The target is a STAS domain-containing protein from the Rhizobium/Agrobacterium group: MVPEILTLPSSLSIRGITAAHESLLDALKTNKAVTIDIPADAHADLSFIQLIEASRVYARTEGKYVTLMKPASQSVLDTLRRGGFLNDMDEASRLFWLHGKEIQ

The starting binder is an antibody Fv: VH: EVQLVESGGGLVQPGGSLRLSCAASGFEYDGNHMHWVRQAPGKGLEWVASIWMLLGDTSYADSVKGRFTISADTSKNTAYLQMNSLRAEDTAVYYCARDVVKKVSPFRSQLVFGYWGQGTLVTVSS VL: DIQMTQSPSSLSASVGDRVTITCRASQSISSYLAWYQQKPGKAPKLLIYSASSLQSGVPSRFSGSRSGTDFTLTISSLQPEDFATYYCQQYLPGTPPTFGQGTKVEIK

Predicted structure:
């Protein structure tokens, strides 16, 4: 299955997060699979993580797939750590955020 | 630098089997697909099979379903094509190809066959 | 499967000529259309993606366009190194990728 690729900007300001949310929702409405490409130099905060987590919940309820193009960058990993997401990460979340790799 | 190197081609009798490999180097991410595309002598390009490296999802052309199996070893950055019950019409140069991500709008990208190996010749003949 | 009907199957042209090659999809593929150049004994080389976007390093004499399900590759002024076979390919997400039959461009 070849997914639709949603590419995010490197700078995710408050307005950028709103546009990213609208684009992700639109992509999931029209596609069975969406892959999110987060640039390695993207600055991500906790609101961005919550947006992605909300899209994962939506996709599960609709029988759709959301994946990342690349494992979480160091910036995203740092935000996940600050938000407590790494402490009890289940196998599905490890596959999603880390592509199954160990935390370093 | 991204490189794709096919191997495993050769001469085989009808009904025989052959396993092709596509070794990749210079990969920067896991979310891509590996593809096999073949070209019979003097003929056009025909997609054969694809594998989504992250999830292991596979797809096949109708002409090869049930006879060919694509697989991958992500730890070796290598895709394989197991070809069974070979027929004369399977004679072709077999290319492996890999997606590249191309940005096409502020929030959309596409996966395009941007990297190709040199090809390996498979000849199925009595 | 989505059928890609490419025409002509071959053509002869002189250096400097404008060359057009067309490809028609059997259903909507949006802009998910690529063009490749293949020289004898070599792998295909990406020229155009997303119907009209020029791949890096490809000369600007190459261009692509879309009108509905009809796609065109244009070489504005044919050069000796453009002697090759050209293929269109659709890559609509969720579908098996399919190629046109190819167009062999020969120099008179």
């Amino acid at each position: 299955m070849v997914p639709e690729i949603l590419t995010l900007p490197s700078s995710l300001s408050i307005r950028g997060i709103t546009a990213a949310h609208e684009s992700l929702l639109d992509a999931l409405k029209t596609n069975k699979a969406v892959t999110i490409d987060i640039p390695a130099d993207a600055h991500a905060d906790l609101s961005f993580i919550q947006l992605i987590e909300a899209s994962r919940v939506y996709a599960r309820t609709e029988g759709k797939y959301v994946t990342l193009m690349k494992p979480a960058s160091q910036s995203v990993l740092d935000t996940l750590r600050r938000g407590g997401f790494l402490n009890d990460m289940d196998e599905a979340s490890r596959l999603f955020w880390l592509h199954g790799k160990e935390i370093q | 630098e991204v490189q794709l190197v096919e191997s495993g081609g050769g001469l085989v009798q009808p009904g025989g089997s052959l396993r092709l490999s596509c070794a990749a180097s210079g990969f920067e991410y896991d979310g891509n697909h590996m593809h096999w595309v073949r070209q019979a002598p003097g003929k056009g390009l025909e997609w054969v099979a694809s594998i989504w490296m992250l999830l292991g999802d596979t797809s096949y052309a109708d002409s090869v379903k049930g006879r060919f199996t694509i697989s991958a070893d992500t730890s070796k950055n290598t895709a394989y094509l197991q070809m069974n019950s070979l027929r004369a019409e399977d004679t072709a140069v077999y290319y492996c190809a890999r997606d590249v991500v191309k940005k096409v709008s502020p929030f959309r990208s596409q996966l395009v066959f941007g990297y190709w190996g040199q090809g390996t010749l498979v000849t199925v003949s009595s | 499967d989505i059928q890609m009907t490419q025409s002509p199957s071959s053509l002869s042209a002189s250096v400097g000529d404008r060359v057009t090659i067309t490809c028609r999809a059997s259903q909507s593929i949006s802009s998910y259309l690529a063009w490749y150049q293949q020289k004898p004994g070599k792998a295909p080389k990406l020229l155009i993606y997303s119907a009209s976007s020029l791949q890096s390093g490809v000369p600007s004499r190459f261009s692509g366009s879309r009108s509905g399900t009809d796609f065109t590759l244009t070489i504005s002024s044919l050069q000796p190194e453009d002697f090759a076979t050209y293929y269109c390919q659709q890559y609509l997400p969720g579908t098996p990728p399919t190629f046109g039959q190819g167009t062999k461009v020969e120099i008179k």

Numbering is sequential along each chain. Antibody residues are marked VH or VL, and all others belong to the target. The structures and binding effects described here may be plausible, but they are predictions, not measurements.

The site has two main parts. One is the target's N-terminal stretch, from Met1 through the strand at Glu4 to Thr7, with a helix alongside. CDR-H3 pairs with this strand through backbone hydrogen bonds. The other is a patch around Thr67, Met69 and His99, met mainly by CDR-H1 and CDR-H2. Each trial alters the working design, the best one so far.

## Trial 1: VH Val101

Swapping VH valine 101 to leucine gives better predicted binding than the starting design. In CDR-H3, valine rests against Met69 alone, while leucine also reaches Ile5 and Asp37. Its extra carbon probably helps fill the space between the two parts of the site. Elsewhere, VL Pro93 gains contact with Pro3, and VH Leu54 leaves Thr67. The swap is kept.

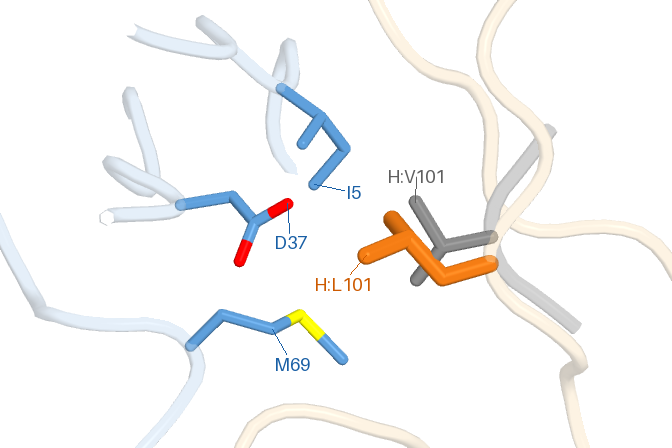
VH valine 101 (gray) to leucine (orange), with target Ile5, Asp37 and Met69 in blue. Throughout, dashed lines are the polar contacts of just the one model drawn; the description keeps to bonds found in a majority of the models.

## Trial 2: VL Pro93

Owing to the swap of VL proline 93 to arginine, the modelled complex strengthens. Proline in CDR-L3 lies against Pro3 and Glu4. Arginine lies against Val2 and Glu4, forms a salt bridge with Glu4 and hydrogen-bonds to Asn31. These polar links plausibly outweigh the hydrogen bonds lost by VL Tyr32 and VL Gly94, and CDR-H2 gains some packing too. The arginine joins the working design.

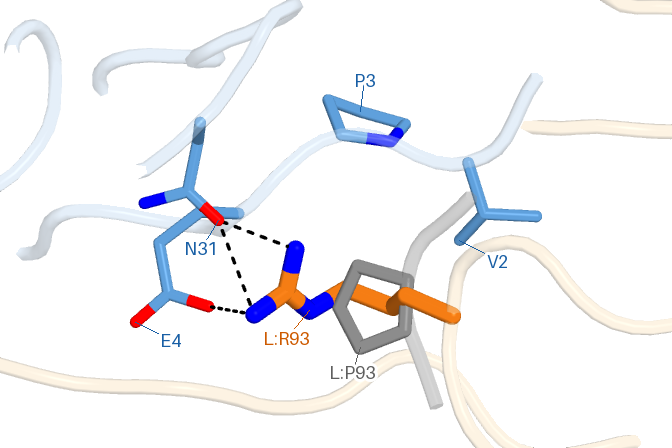
VL proline 93 to arginine, with target Val2, Pro3, Glu4 and Asn31.

## Trial 3: VH Ser109

When VH serine 109 is swapped to leucine, binding is expected to weaken. Both residues make a backbone hydrogen bond from CDR-H3 to Ile5. Leucine adds packing against Thr7 and Asp37 but gives up serine's hydrogen bond to Thr7, which suggests that a small hydroxyl suits these polar neighbours better than hydrocarbon does. VH Leu101 also loses Ile5, and VH Asp30 its backbone bond to Met69. Serine stays.

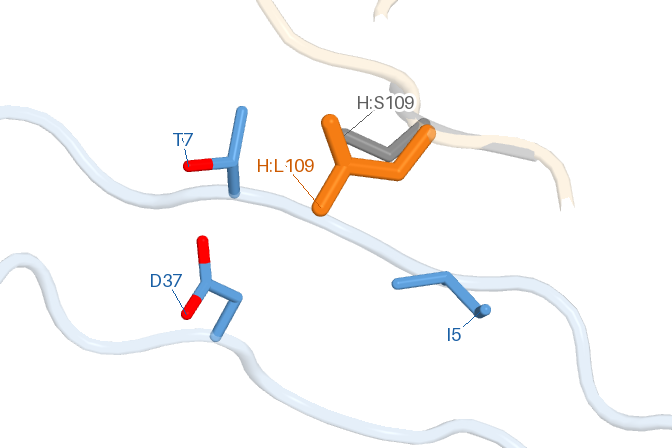
VH serine 109 to leucine, with target Ile5, Thr7 and Asp37.

## Trial 4: VL Leu92

Against the working design, VL leucine 92 to tyrosine is predicted to be far worse. This CDR-L3 leucine has no lasting contact with the target, and tyrosine only grazes Val2. The changes lie elsewhere: VL Arg93 loses Val2, VH Trp52 loses Met1 and VH Asp30 loses its bond to Met69, while other contacts form, including a hydrogen bond from VL Tyr32 to Glu4. The ring may unsettle its neighbours, but these mixed changes do not readily explain so large a drop. The swap is discarded.

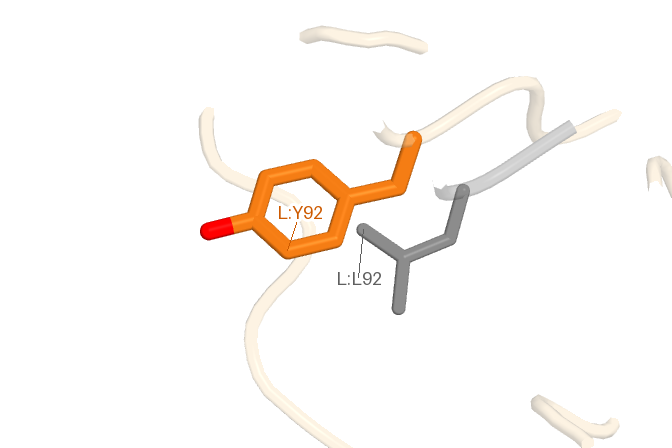
VL leucine 92 to tyrosine, with no target residue near enough to draw.

## Trial 5: VH Arg108

With the swap of VH arginine 108 to lysine, the computed complex weakens. Arginine in CDR-H3 lies along Glu4 and forms salt bridges with both Glu4 and Asp26. Lysine retains only the bridge to Glu4, although VH Phe107 picks up Leu6. Since the charge is unchanged, arginine's longer reach and broad guanidinium group are the likely advantage. Arginine remains.

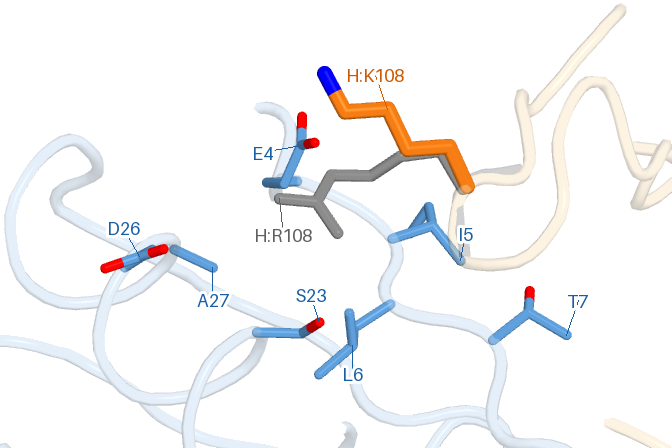
VH arginine 108 to lysine, with target residues including Glu4, Ser23 and Asp26.

## Trial 6: VH Trp52 and VH Leu54

When VH tryptophan 52 to valine and VH leucine 54 to asparagine are applied together, binding is expected to weaken sharply. In CDR-H2, the tryptophan covers Met1, Pro3, Ala33 and Thr67, and the leucine meets Thr67 and His99. The variant cannot be placed reliably on the target, so its contacts are unknown. Loss of nonpolar surface is a reasonable guess, though this trial cannot divide the blame. Neither swap is kept.

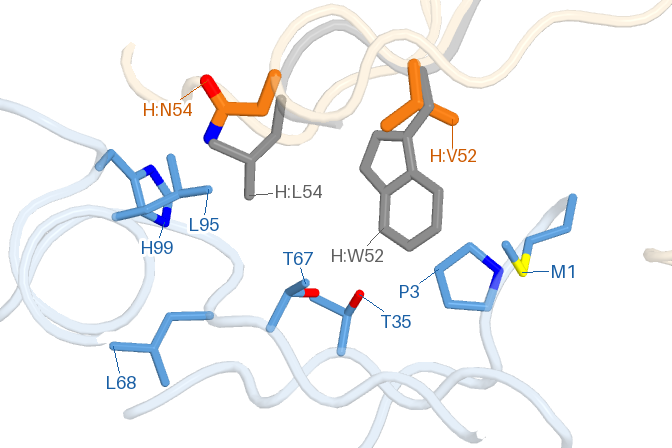
VH tryptophan 52 to valine and VH leucine 54 to asparagine, laid onto the earlier design's pose, with target residues including Met1, Pro3, Thr67 and His99.

## Trial 7: VL Arg93

VL arginine 93 to tyrosine comes out far worse than the working design in the prediction. Tyrosine still touches Val2, but the salt bridge to Glu4 and the hydrogen bond to Asn31 disappear, and VH Trp52 loses Met1. As in trial 2, the position seems to reward a positive charge near Glu4, which a neutral ring cannot supply. Arginine is retained.

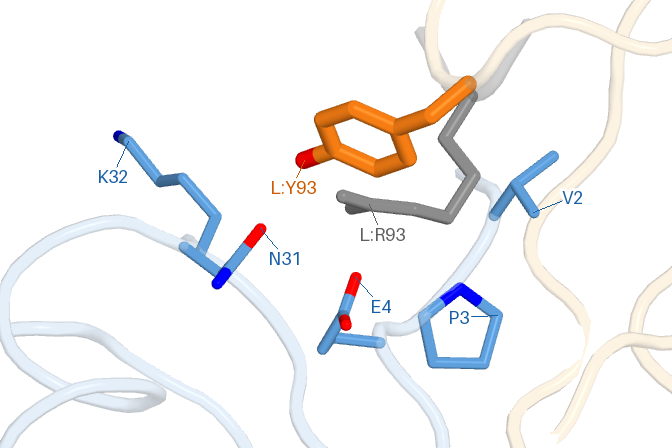
VL arginine 93 to tyrosine, with target residues including Val2, Glu4 and Asn31.

## Trial 8: VH Trp52

Owing to VH tryptophan 52 to asparagine alone, the modelled complex weakens greatly. No trustworthy bound arrangement emerges, so there are no new contacts to inspect. A short polar amide presumably cannot replace the broad ring that spans Met1, Pro3, Ala33 and Thr67. The working design is unchanged.

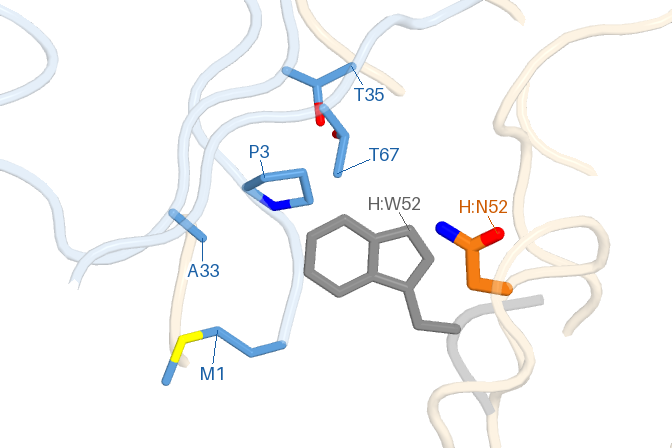
VH tryptophan 52 to asparagine, with target Met1, Pro3, Ala33, Thr35 and Thr67.

## Trial 9: VH Asn32 and VH Trp52

When VH asparagine 32 to aspartate is combined with VH tryptophan 52 to phenylalanine, binding is expected to strengthen. VH position 32, in CDR-H1, has no persistent target contact before or after. Phenylalanine keeps only Thr67 among tryptophan's partners, so the contacts do not explain the gain, and neither swap can be credited alone. Set beside valine and asparagine at VH 52, the result does suggest that an aromatic ring matters there. Both swaps are carried forward.

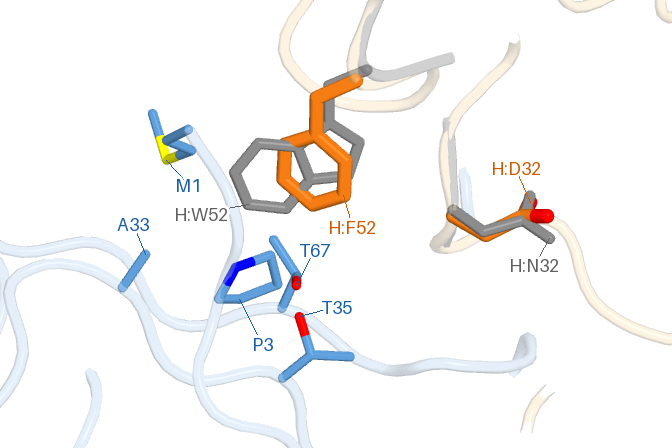
VH asparagine 32 to aspartate and VH tryptophan 52 to phenylalanine, with target residues including Met1, Pro3 and Thr67.

## Trial 10: VH Ser109

Compared with the updated working design, VH serine 109 to leucine is predicted to be far worse. Leucine again trades the hydrogen bond to Thr7 for packing against Thr7 and Asp37, and this time VL Arg93 loses its packing against Glu4. A loss in both backgrounds supports the case for a small polar side chain. Serine stays.

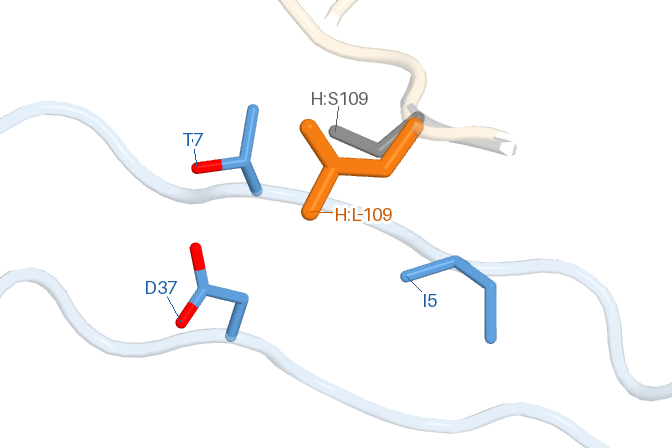
VH serine 109 to leucine, beside target Ile5, Thr7 and Asp37.

## Trial 11: VH Phe107 and VH Ser109

With VH phenylalanine 107 to tryptophan and VH serine 109 to leucine together, the computed complex weakens greatly. In CDR-H3, tryptophan keeps phenylalanine's backbone bond to Thr7 and its contacts with Pro9, Ala19 and Ser23, and adds Leu6, Leu8 and Ala20. Leucine again lacks serine's bond to Thr7, and VH Asp57 loses its packing against Met1. Given trial 10, the leucine is the likelier cause. Both swaps are dropped.

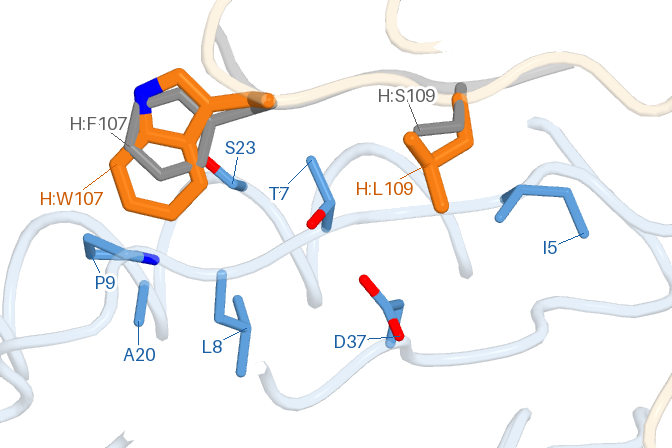
VH phenylalanine 107 to tryptophan and VH serine 109 to leucine, with target residues including Ile5, Thr7, Pro9 and Ser23.

## Trial 12: VH Asp30 and VH Leu101

When VH aspartate 30 to leucine and VH leucine 101 to histidine are applied, binding is expected to fall steeply. In the working design, the CDR-H1 aspartate hydrogen-bonds to His99 and, through its backbone, to Met69, while VH Leu101 leans on Met69. The variant has no dependable placement on the target. Removing a polar partner for His99 could hurt, as could putting a polar ring beside Met69, and the two effects cannot be separated here. Neither swap is adopted.

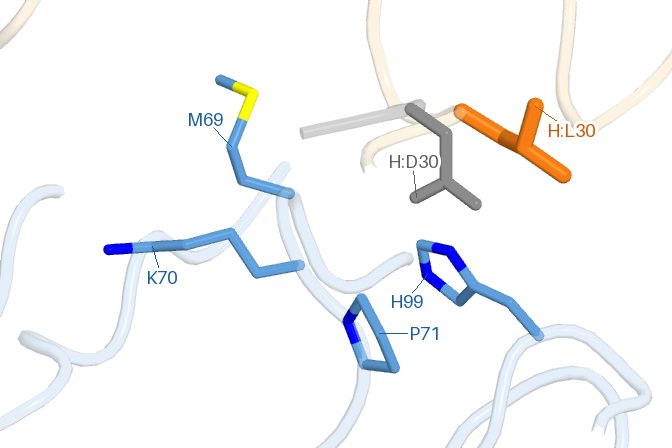
VH aspartate 30 to leucine, with target Met69, Lys70, Pro71 and His99.

## Trial 13: VH Phe107

On its own, VH phenylalanine 107 to tryptophan is predicted to be about equivalent to the working design. The larger ring again adds Leu6, Leu8 and Ala20 and preserves the backbone bond to Thr7. Touching more of the target evidently need not improve a design. The result also points to VH Leu109 as the liability in trial 11. Phenylalanine stays.

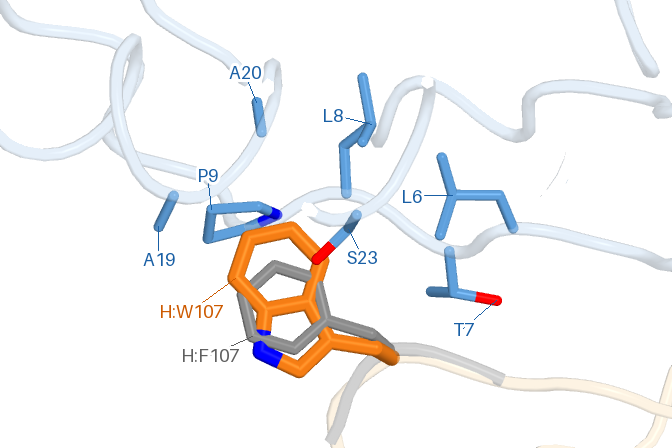
VH phenylalanine 107 to tryptophan, with target Leu6 to Pro9, Ala19, Ala20 and Ser23.

## Trial 14: VH Asp30

Owing to VH aspartate 30 to glycine, the modelled complex weakens. The backbone bond to Met69 survives, as it needs no side chain, but the hydrogen bond and packing with His99 vanish. That loss probably accounts for the result, and glycine may also loosen the loop. Aspartate is kept.

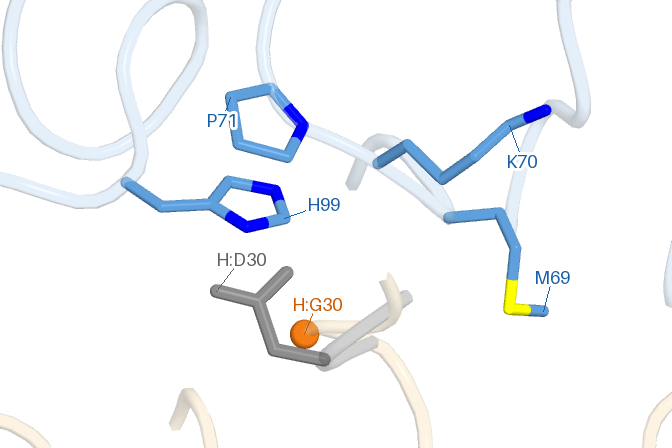
VH aspartate 30 to glycine, with target Met69, Lys70, Pro71 and His99.

## Trial 15: VH Lys103

When VH lysine 103 is swapped to proline, binding is expected to remain much the same. The lysine only brushes Thr7, and proline makes no sustained contact. This part of CDR-H3 appears to tolerate both a lost charge and a stiffer backbone. The swap is not carried forward.

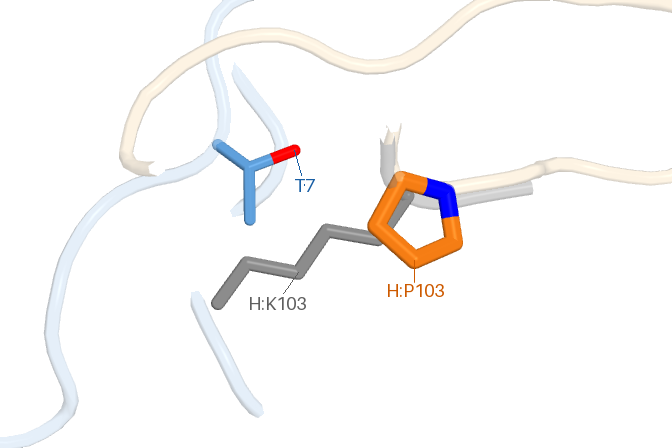
VH lysine 103 to proline, with target Thr7.

## The resulting design

The best design overall is the one from trial 9: VH: EVQLVESGGGLVQPGGSLRLSCAASGFEYDGDHMHWVRQAPGKGLEWVASIFMLLGDTSYADSVKGRFTISADTSKNTAYLQMNSLRAEDTAVYYCARDVLKKVSPFRSQLVFGYWGQGTLVTVSS VL: DIQMTQSPSSLSASVGDRVTITCRASQSISSYLAWYQQKPGKAPKLLIYSASSLQSGVPSRFSGSRSGTDFTLTISSLQPEDFATYYCQQYLRGTPPTFGQGTKVEIK

It carries VH Asp32, VH Phe52, VH Leu101 and VL Arg93. Its predicted binding is far better than that of the start, with moderate confidence in the modelled interface.

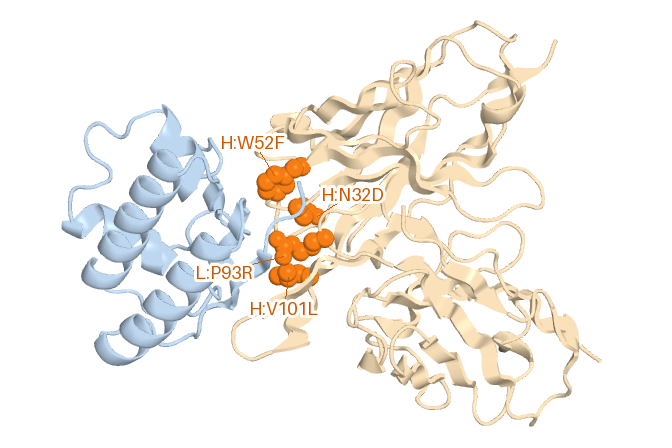
The whole final complex, with the target in pale blue, the binder in pale orange and the side chains that differ from the start as orange spheres.

The predictions favor a binder whose CDR-H3 pairs with the target's backbone at Ile5 and Thr7. Along that strand they prefer a small hydrogen-bonding serine at VH 109, and accept either phenylalanine or tryptophan at VH 107. Around Glu4, they favor arginine at both VH 108 and VL 93. On the second patch, they favor leucine at VH 101 against Met69, aspartate at VH 30 against His99 and an aromatic ring at VH 52 against Thr67, where phenylalanine is tested only alongside VH Asp32.

The same predictions argue against leucine at VH 109, lysine at VH 108, glycine at VH 30, small non-aromatic side chains at VH 52 and tyrosine at VL 92 or VL 93. On this target, they favor added packing only where the polar links to Glu4, Thr7 and His99 are preserved.